Our target is a bacterial 2-deoxy-D-gluconate 3-dehydrogenase.

Target sequence: MNRFSLAGRVAMVTGCNKGLGQGLALALAEAGADIVGVNRSEADDTRSRIEALGRRYTGIAAELGRDAPAAIVEQALNATGQLDILVNNAGTIRRAPAIEFTEATGTP

Starting binder: GLSLEEFLGGEGNAGVAIAPPPNPSPEEREELLEWEKEFNELLIEFMQSDDPEIREDARYMRKEFIEFLKRQ

Structure prediction before any mutation:
């Protein structure tokens, strides 16, 4: 897969401590982006791997749905001066348990 | 379109938003299109992960990303 260079870009990735969010953050950093990670607690492994790629990682400790989104964006802009991409992974919705729901939830 | 704050604040708003400069130049617009293509291809790659949780999350995120692009 060919990737467009992201040198000079900043991407915010929420929920990037593991799983898909981590994979996306690493891929964006490999393409040249600096990363702002938004997690409830420190994403030590993700930070270490991004910094090993030579990219900057800025951690913001926050919980979406509880902390004000404007404050999170302001904190990121204060740290990096720009945000070009937002990957909101922390808001992933899973299908409701089968015992009480029959409606479509967008699950394939 | 949604602002970054609105996109980030919605419950269950998994997905991707791109914050282009206001009034992007033709070059910036072309970069955005390449961006969208490359990111879509990256999500398809994760949809083939050996980890079933990553596959499911990637499928859901790609669905949301495509819906976001339709609203541009």
């Amino acid at each position: 897969m060919n990737r467009f260079s992201l040198a000079g870009r900043v991407a915010m990735v929420t929920g990037c401590n593991k799983g898909l969010g981590q994979g996306l953050a690493l891929a964006l950093a490999e393409a040249g982006a600096d990363i702002v990670g938004v997690n409830r607690s420190e994403a030590d492994d993700t930070r270490s791997r991004i910094e090993a790629l030579g990219r900057r990682y800025t951690g913001i400790a926050a919980e979406l749905g509880r902390d004000a989104p404007a404050a999170i964006v302001e904190q990121a802009l204060n740290a990096t001066g720009q945000l070009d991409i937002l990957v909101n992974n922390a808001g992933t919705i899973r299908r409701a348990p089968a015992i009480e729901f029959t409606e479509a939830t967008g699950t394939p | 379109g949604l602002s970054l704050e609105e996109f980030l604040g919605g419950e269950g708003n998994a997905g991707v938003a791109i914050a282009p400069p206001p009034n992007p130049s033709p070059e910036e617009r072309e970069e955005l299109l390449e961006w969208e293509k490359e990111f879509n291809e990256l999500l398809i790659e994760f949809m083939q992960s050996d980890d079933p949780e990553i596959r499911e999350d990637a499928r859901y995120m790609r669905k949301e990303f495509i819906e976001f692009l339709k609203r541009q």

Every structure and every effect on binding that we discuss comes from computation, with nothing measured at the bench.

## Step 1: G9V, D57M

There is reason to expect that G9V with D57M makes binding much weaker. The binder's Val9, in helix 1, settles against target Pro69, while its Met57, in helix 3, keeps target Leu20 and adds Ile93. Elsewhere, though, binder Leu8 loses target Ile72, and binder Met61 loses target Val87. Perhaps the new contacts come at the price of better packing nearby.

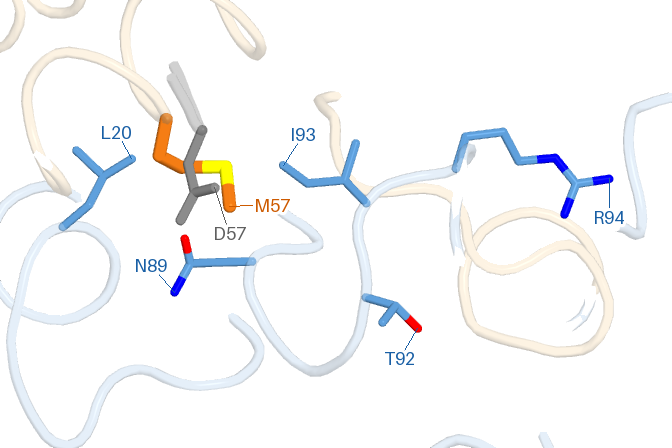
D57M, with the old side chain in gray, the new one in orange, and target residues including Leu20 and Ile93 in blue. Throughout, dashed lines are the polar contacts of just the one model drawn; some don't hold up in repeat predictions, and the text doesn't count them.

## Step 2: A19P, I54F, E56K, R59T

The binder bearing A19P, I54F, E56K and R59T is predicted to stick far worse than the baseline, still our starting design. Its loop residue Ala19 makes a backbone hydrogen bond with target Asp84, which disappears with proline, a residue lacking an amide hydrogen. Binder Lys56 also brings a positive charge close to target Arg95. Either could hurt.

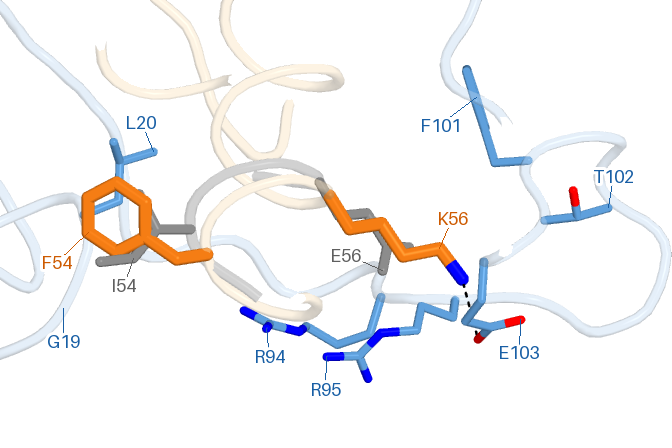
I54F and E56K, with target Gly19, Leu20 and Arg95.

## Step 3: L4F, A17L, E34R, Y60K

The L4F, A17L, E34R and Y60K variant is modelled to engage the target more strongly, and it becomes the baseline. In helix 1, binder Leu4 rests only on target Leu86, whereas the broader phenylalanine also reaches Val73, Leu83, Asp84 and Ile85. Binder Leu17 keeps the strand's backbone bond to target Leu86, Lys60 trades target Thr92 for Arg94, and Arg34 has no steady partner. The ring's wider coverage is a tempting explanation, but the four edits arrive together.

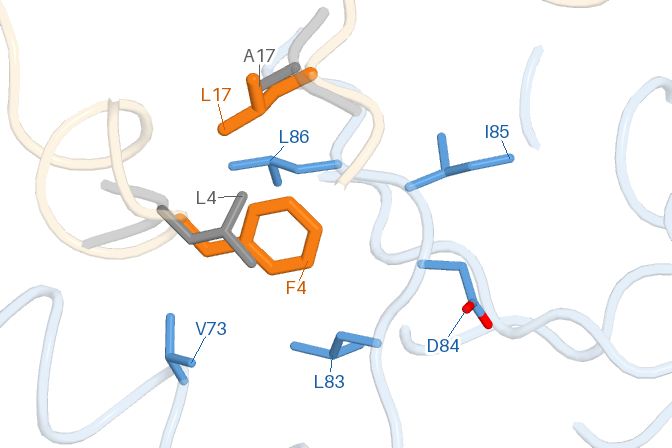
L4F and A17L, with target Val73 and Leu83 through Leu86.

## Step 4: F7K, E31R, E38P, D57N

We can expect F7K, E31R, E38P and D57N to weaken binding greatly. This variant cannot be placed reliably, so we reason from the old contacts. Binder Phe7 lies against target Leu86, a poor neighbour for lysine's charge. Binder Glu31 forms a salt bridge with target Arg9, which arginine would repel. Proline at position 38 may also disrupt the binder's helix 2.

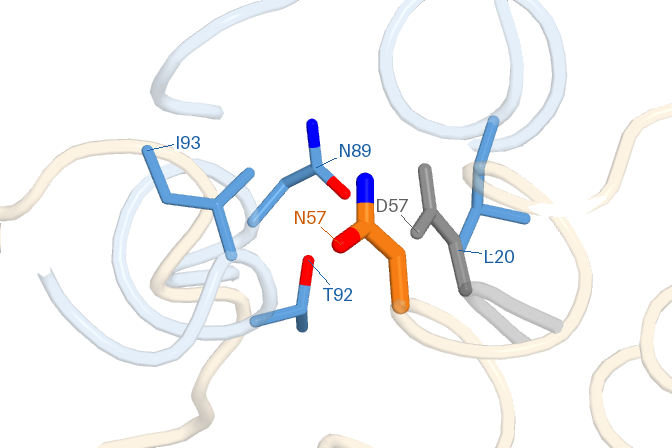
D57N laid onto the earlier design's pose, with target Leu20, Asn89, Thr92 and Ile93.

## Step 5: N13E, L42E

With N13E and L42E, the binder is predicted to hold on less well than the baseline. Its Leu42, in helix 2, sits against target Leu24 and Ala27; glutamate keeps Ala27 but exchanges Leu24 for Met1. Binder Glu13 gains a backbone hydrogen bond to target Asn88, while binder Ile54 loses target Leu20. A charge on this nonpolar surface is a plausible cost.

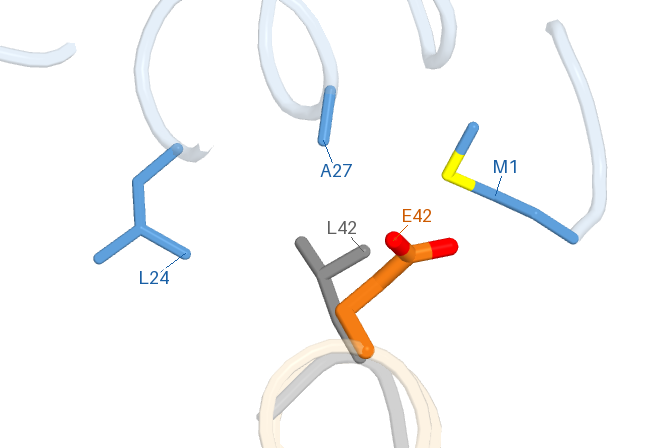
L42E, with target Met1, Leu24 and Ala27.

## Step 6: F7V, W35M

The F7V and W35M variant has far stronger computed binding, so both edits join the baseline. Binder Val7 still touches target Leu86, and both it and its neighbour Leu8 now make backbone hydrogen bonds to target Asn88. Leu8 also reaches target Met12. In helix 2, binder Met35 keeps target Leu6 and Arg9 but releases Ile85, which binder Ile18 picks up. Removing bulky rings may let the binder seat more closely, though we cannot divide the credit.

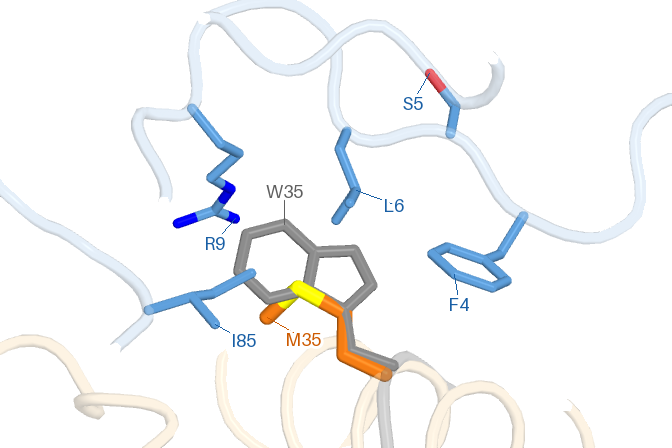
W35M, with target Phe4, Leu6, Arg9 and Ile85.

## Step 7: V16I, I18Y, E38D, E41W

There is reason to expect weaker binding from V16I, I18Y, E38D and E41W. On the binder's strand, Ile16 gains target Ile85 and Val87, and Tyr18 stays on Ile85. However, binder Glu64 loses its salt bridge with target Arg95, and binder Leu8 loses its bond to target Asn88. Added bulk may be nudging these polar partners apart.

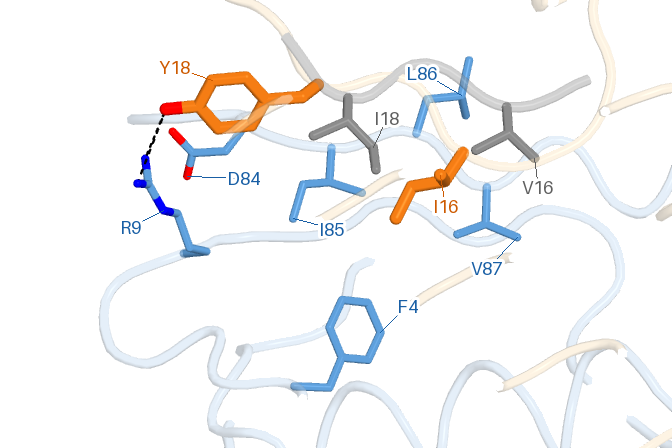
I18Y and V16I, with target Asp84 through Val87.

## Step 8: L8Y, E38N, E45Q, A58P

The binder bearing L8Y, E38N, E45Q and A58P is predicted to stick far worse, and its position on the target is uncertain. In the baseline, its Leu8 nestles among target Met12, Leu64, Pro69, Ile72 and Leu86. Tyrosine may be too large and polar for that pocket. Proline at 58 could also distort the binder's helix 3 where it meets target Leu20.

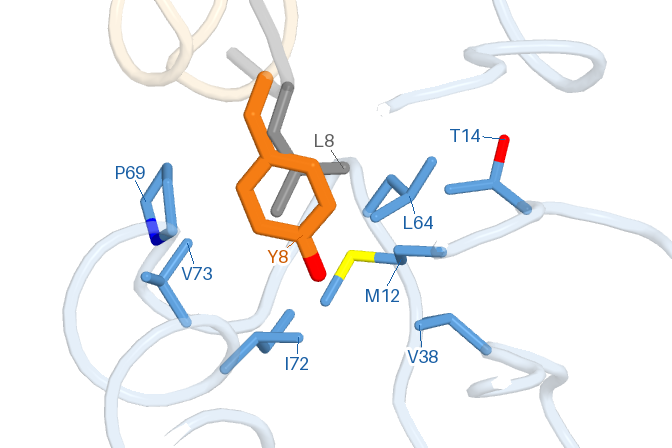
L8Y, with target Met12, Leu64, Pro69 and Ile72.

## Step 9: G10Q, E11P

The G10Q and E11P variant is modelled to engage less strongly than the baseline. These binder loop positions at most graze the target, before or after, and binder Asp57 slips off target Ile93. The contacts explain little. Removing glycine and adding proline both restrict a backbone, so the loop may lose a useful shape.

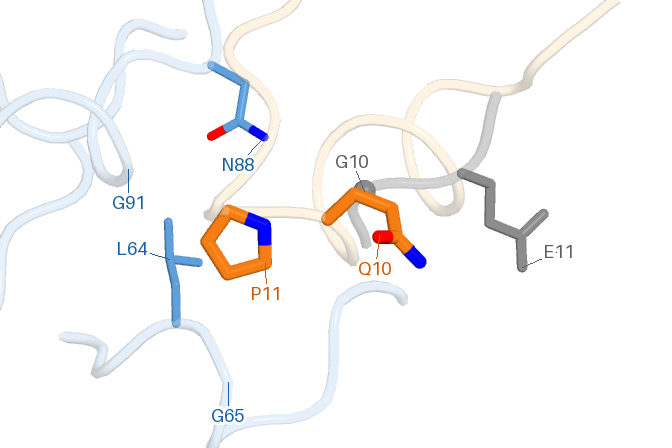
E11P and G10Q near target Asn88 and Gly91, with the old binder laid onto the new pose.

## Step 10: I18P, F46W

We expect I18P with F46W to make binding much weaker. No dependable bound structure emerges. Binder Ile18 normally leans on target Ile85, between residues that pair with the target's backbone, and proline could upset that pairing. Binder Phe46 lies over target Gly23, between Leu20 and Leu24, where tryptophan may not fit.

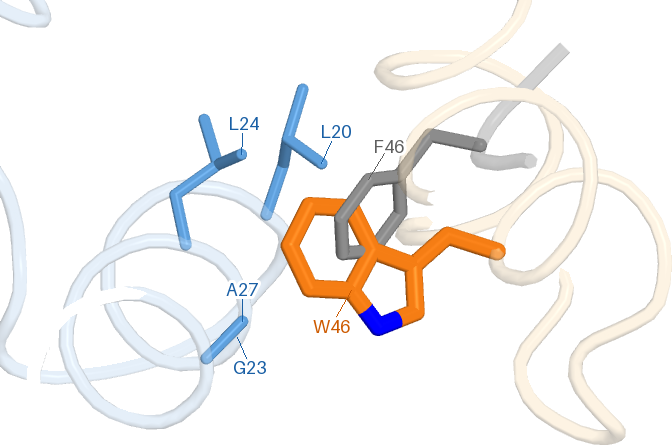
F46W, with target Leu20, Gly23, Leu24 and Ala27.

## Step 11: N13L, V16A, E38R, A58S

Carrying N13L, V16A, E38R and A58S, the binder is predicted to hold far less well. It adopts a different pose, in which its Arg38 no longer meets target Phe4 and its Ser58 loses alanine's packing against target Leu20. Binder Leu13 does find target Asn88 and Arg94, but with the whole arrangement changed, we cannot single out a cause.

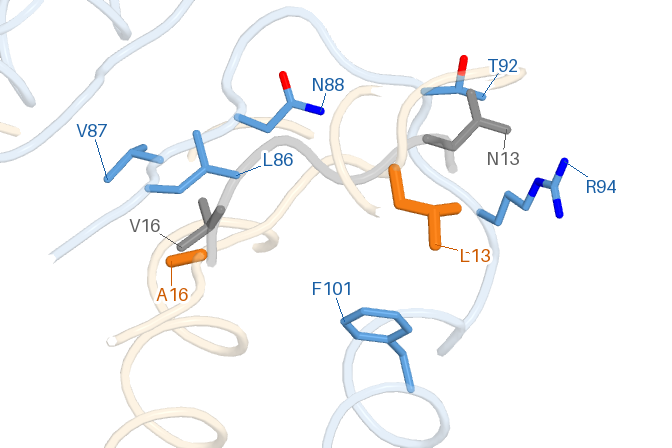
N13L and V16A near target Val87, Asn88 and Arg94, with the old binder laid onto the new pose.

## Step 12: G15T, F39M

The G15T and F39M variant is computed to engage about as strongly as the baseline, which we keep. Binder Thr15 preserves glycine's backbone bond with target Asn88 and adds contact with Thr92. Binder Phe39 presses on target Leu24, Leu28 and Val87, whereas methionine only brushes the latter two. The edits may each be harmless, or they may cancel. Notice that binder Leu8 again loses its bond to target Asn88, this time at no net cost.

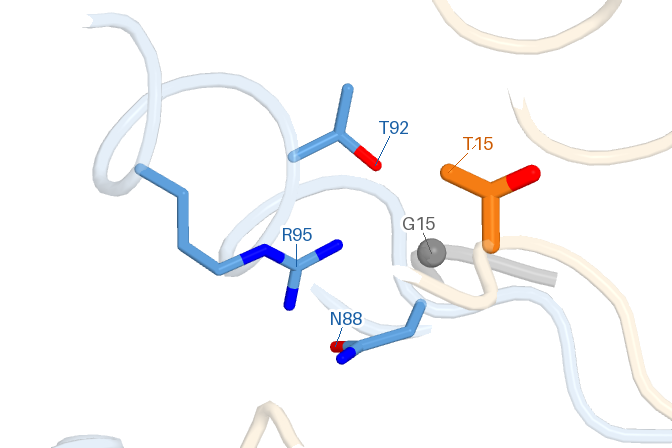
G15T, with target Asn88, Thr92 and Arg95.

## Step 13: F46L, K60L

There is reason to expect that F46L with K60L weakens binding. Binder Leu46 still reaches target Leu20 and Leu24 but no longer covers Gly23. Glycine leaves a hollow on a helix surface, and a flat ring may fill it better. Binder Leu60 finds new packing where lysine only skimmed target Thr92 and Pro97, yet the pair falls short.

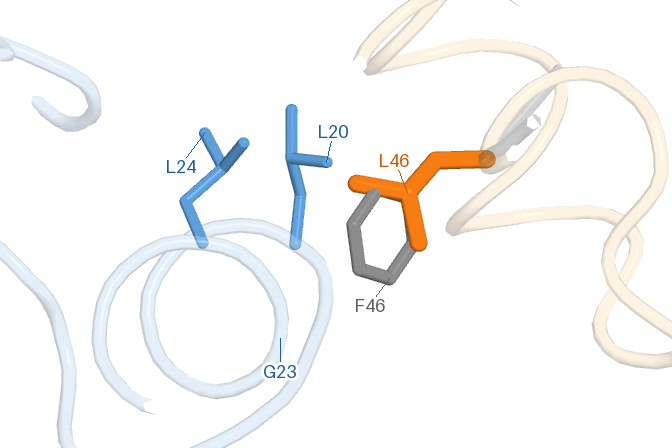
F46L, with target Leu20, Gly23 and Leu24.

## Step 14: V7G, L17Y, F46I, A58Y

The binder bearing V7G, L17Y, F46I and A58Y is predicted to stick far worse. Its Gly7 has no side chain to offer target Leu86, and its Ile46 keeps only target Leu20. The pose shifts, with binder Ile18 leaving target Ile85 and binder Met35 leaving target Leu6. New hydrogen bonds from the binder's loop apparently cannot replace that nonpolar packing.

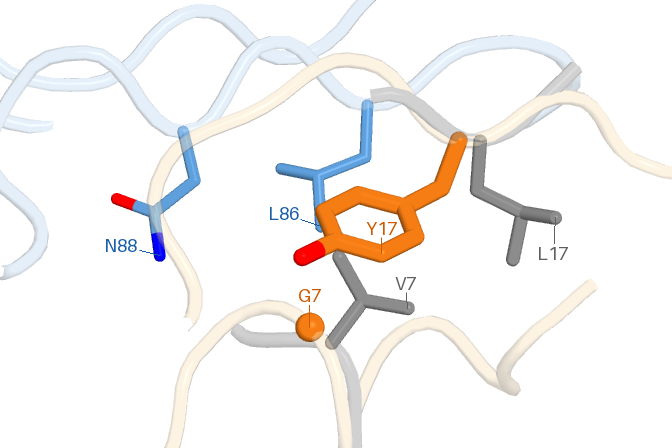
L17Y and V7G, with target Leu86 and Asn88.

## Step 15: G15T, L42I

The G15T and L42I variant roughly matches the baseline in modelled binding, and we carry neither edit forward. Binder Thr15 again keeps the backbone bond with target Asn88. Binder Ile42 holds target Ala27 but loses Leu24, as glutamate did in step 5. That suggests the earlier penalty came from the charge or from N13E, more than from the missing contact.

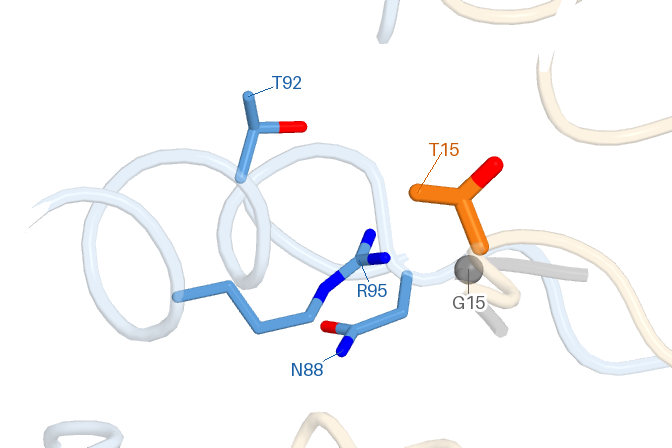
G15T beside target Asn88, Thr92 and Arg95.

## Step 16: E11P, E30A

We can expect E11P with E30A to make binding weaker. Neither binder position has a steady target contact before or after, yet binder Leu8 loses target Met12 and binder Met35 loses target Leu6. The effect seems indirect. Both variants containing Pro11 fare worse, which casts suspicion on a stiffened loop without isolating it.

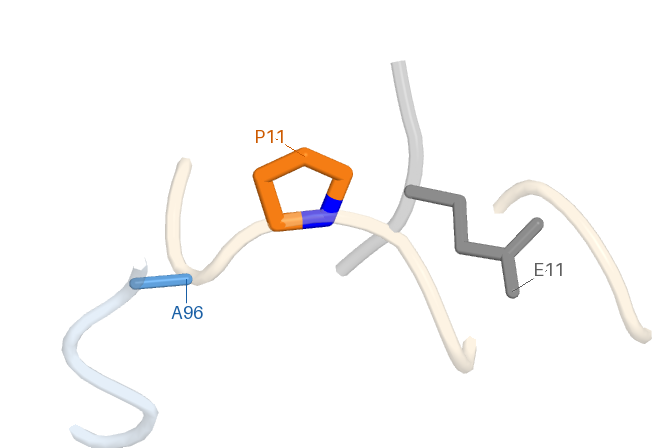
E11P and target Ala96, with the old binder laid onto the new pose.

## Step 17: M35D, F39Y

With M35D and F39Y, the binder is predicted to stick less well than the baseline. Its short, charged Asp35 gives up methionine's contacts with target Leu6 and Arg9. Its Tyr39 keeps target Val87 but loses Leu24 and Leu28. Both edits add polarity to a face of helix 2 that appears to work through nonpolar packing.

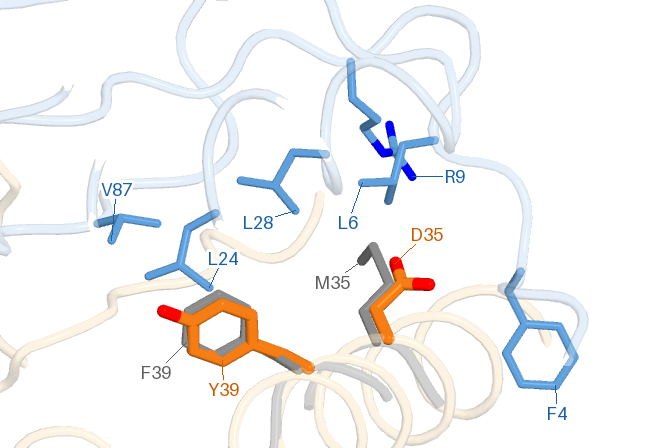
F39Y and M35D, with target Leu6, Arg9, Leu24, Leu28 and Val87.

## Step 18: F4Y, I18V, R59E, E64K

The F4Y, I18V, R59E and E64K variant is computed to engage far less strongly. Binder Tyr4 gains target Val73 and a hydrogen bond to the backbone of Leu83, but loses Asp84 and Ile85. The shorter binder Val18 scarcely reaches target Ile85, and binder Lys64 forfeits the salt bridge with target Arg95. Thinner packing and the reversed charge may both contribute.

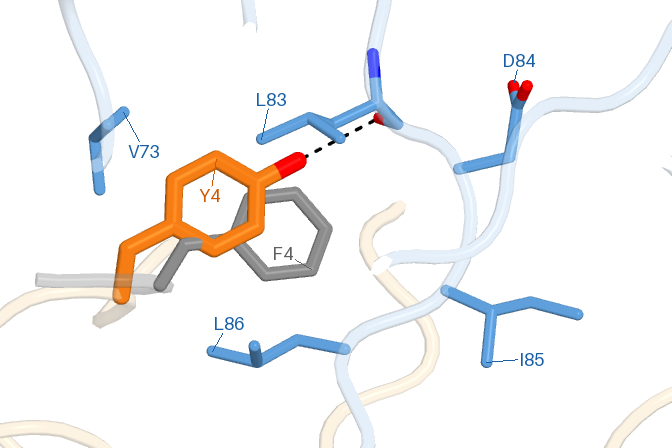
F4Y, with target Val73 and Leu83 through Leu86.

## What this target wants

The best design overall is the one from step 6. It carries L4F, F7V, A17L, E34R, W35M and Y60K, its interface is confidently modelled, and its predicted binding is far stronger than at the start.

Final binder: GLSFEEVLGGEGNAGVLIAPPPNPSPEEREELLRMEKEFNELLIEFMQSDDPEIREDARKMRKEFIEFLKRQ

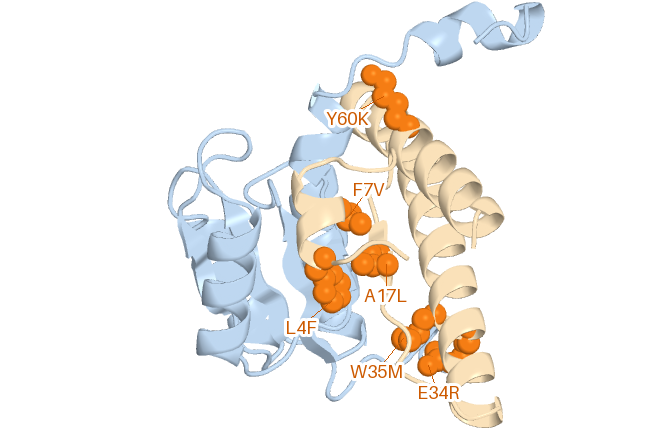
The final complex, with the target in pale blue, the binder in pale orange, and side chains that differ from the start as orange spheres.

The predictions favor nonpolar side chains sized to their sites. On the binder's helix 1, that means a ring at position 4 across target Leu83 through Leu86, a compact valine at 7, and leucine at 8 in the pocket around target Met12 and Ile72. Binder positions 15, 17 and 19 pair with the backbone of target Asn88, Leu86 and Asp84, while binder Ile18 covers target Ile85.

On the binder's helix 2, they favor flexible Met35 by target Leu6, Phe39 and a leucine or isoleucine at 42 along target Leu24 to Leu28, and Phe46 over target Gly23. From helix 3, binder Ile54, Ala58 and Met61 surround target Leu20. Acidic binder residues at 31 and 64 complement target Arg9 and Arg95.

Since the edits always come in groups, each preference remains an inference. Taken together, the predictions favor keeping proline out of the binding loop, strand and helices, keeping new charges off the nonpolar faces, preserving both salt bridges, and resisting extra bulk where a side chain already fits.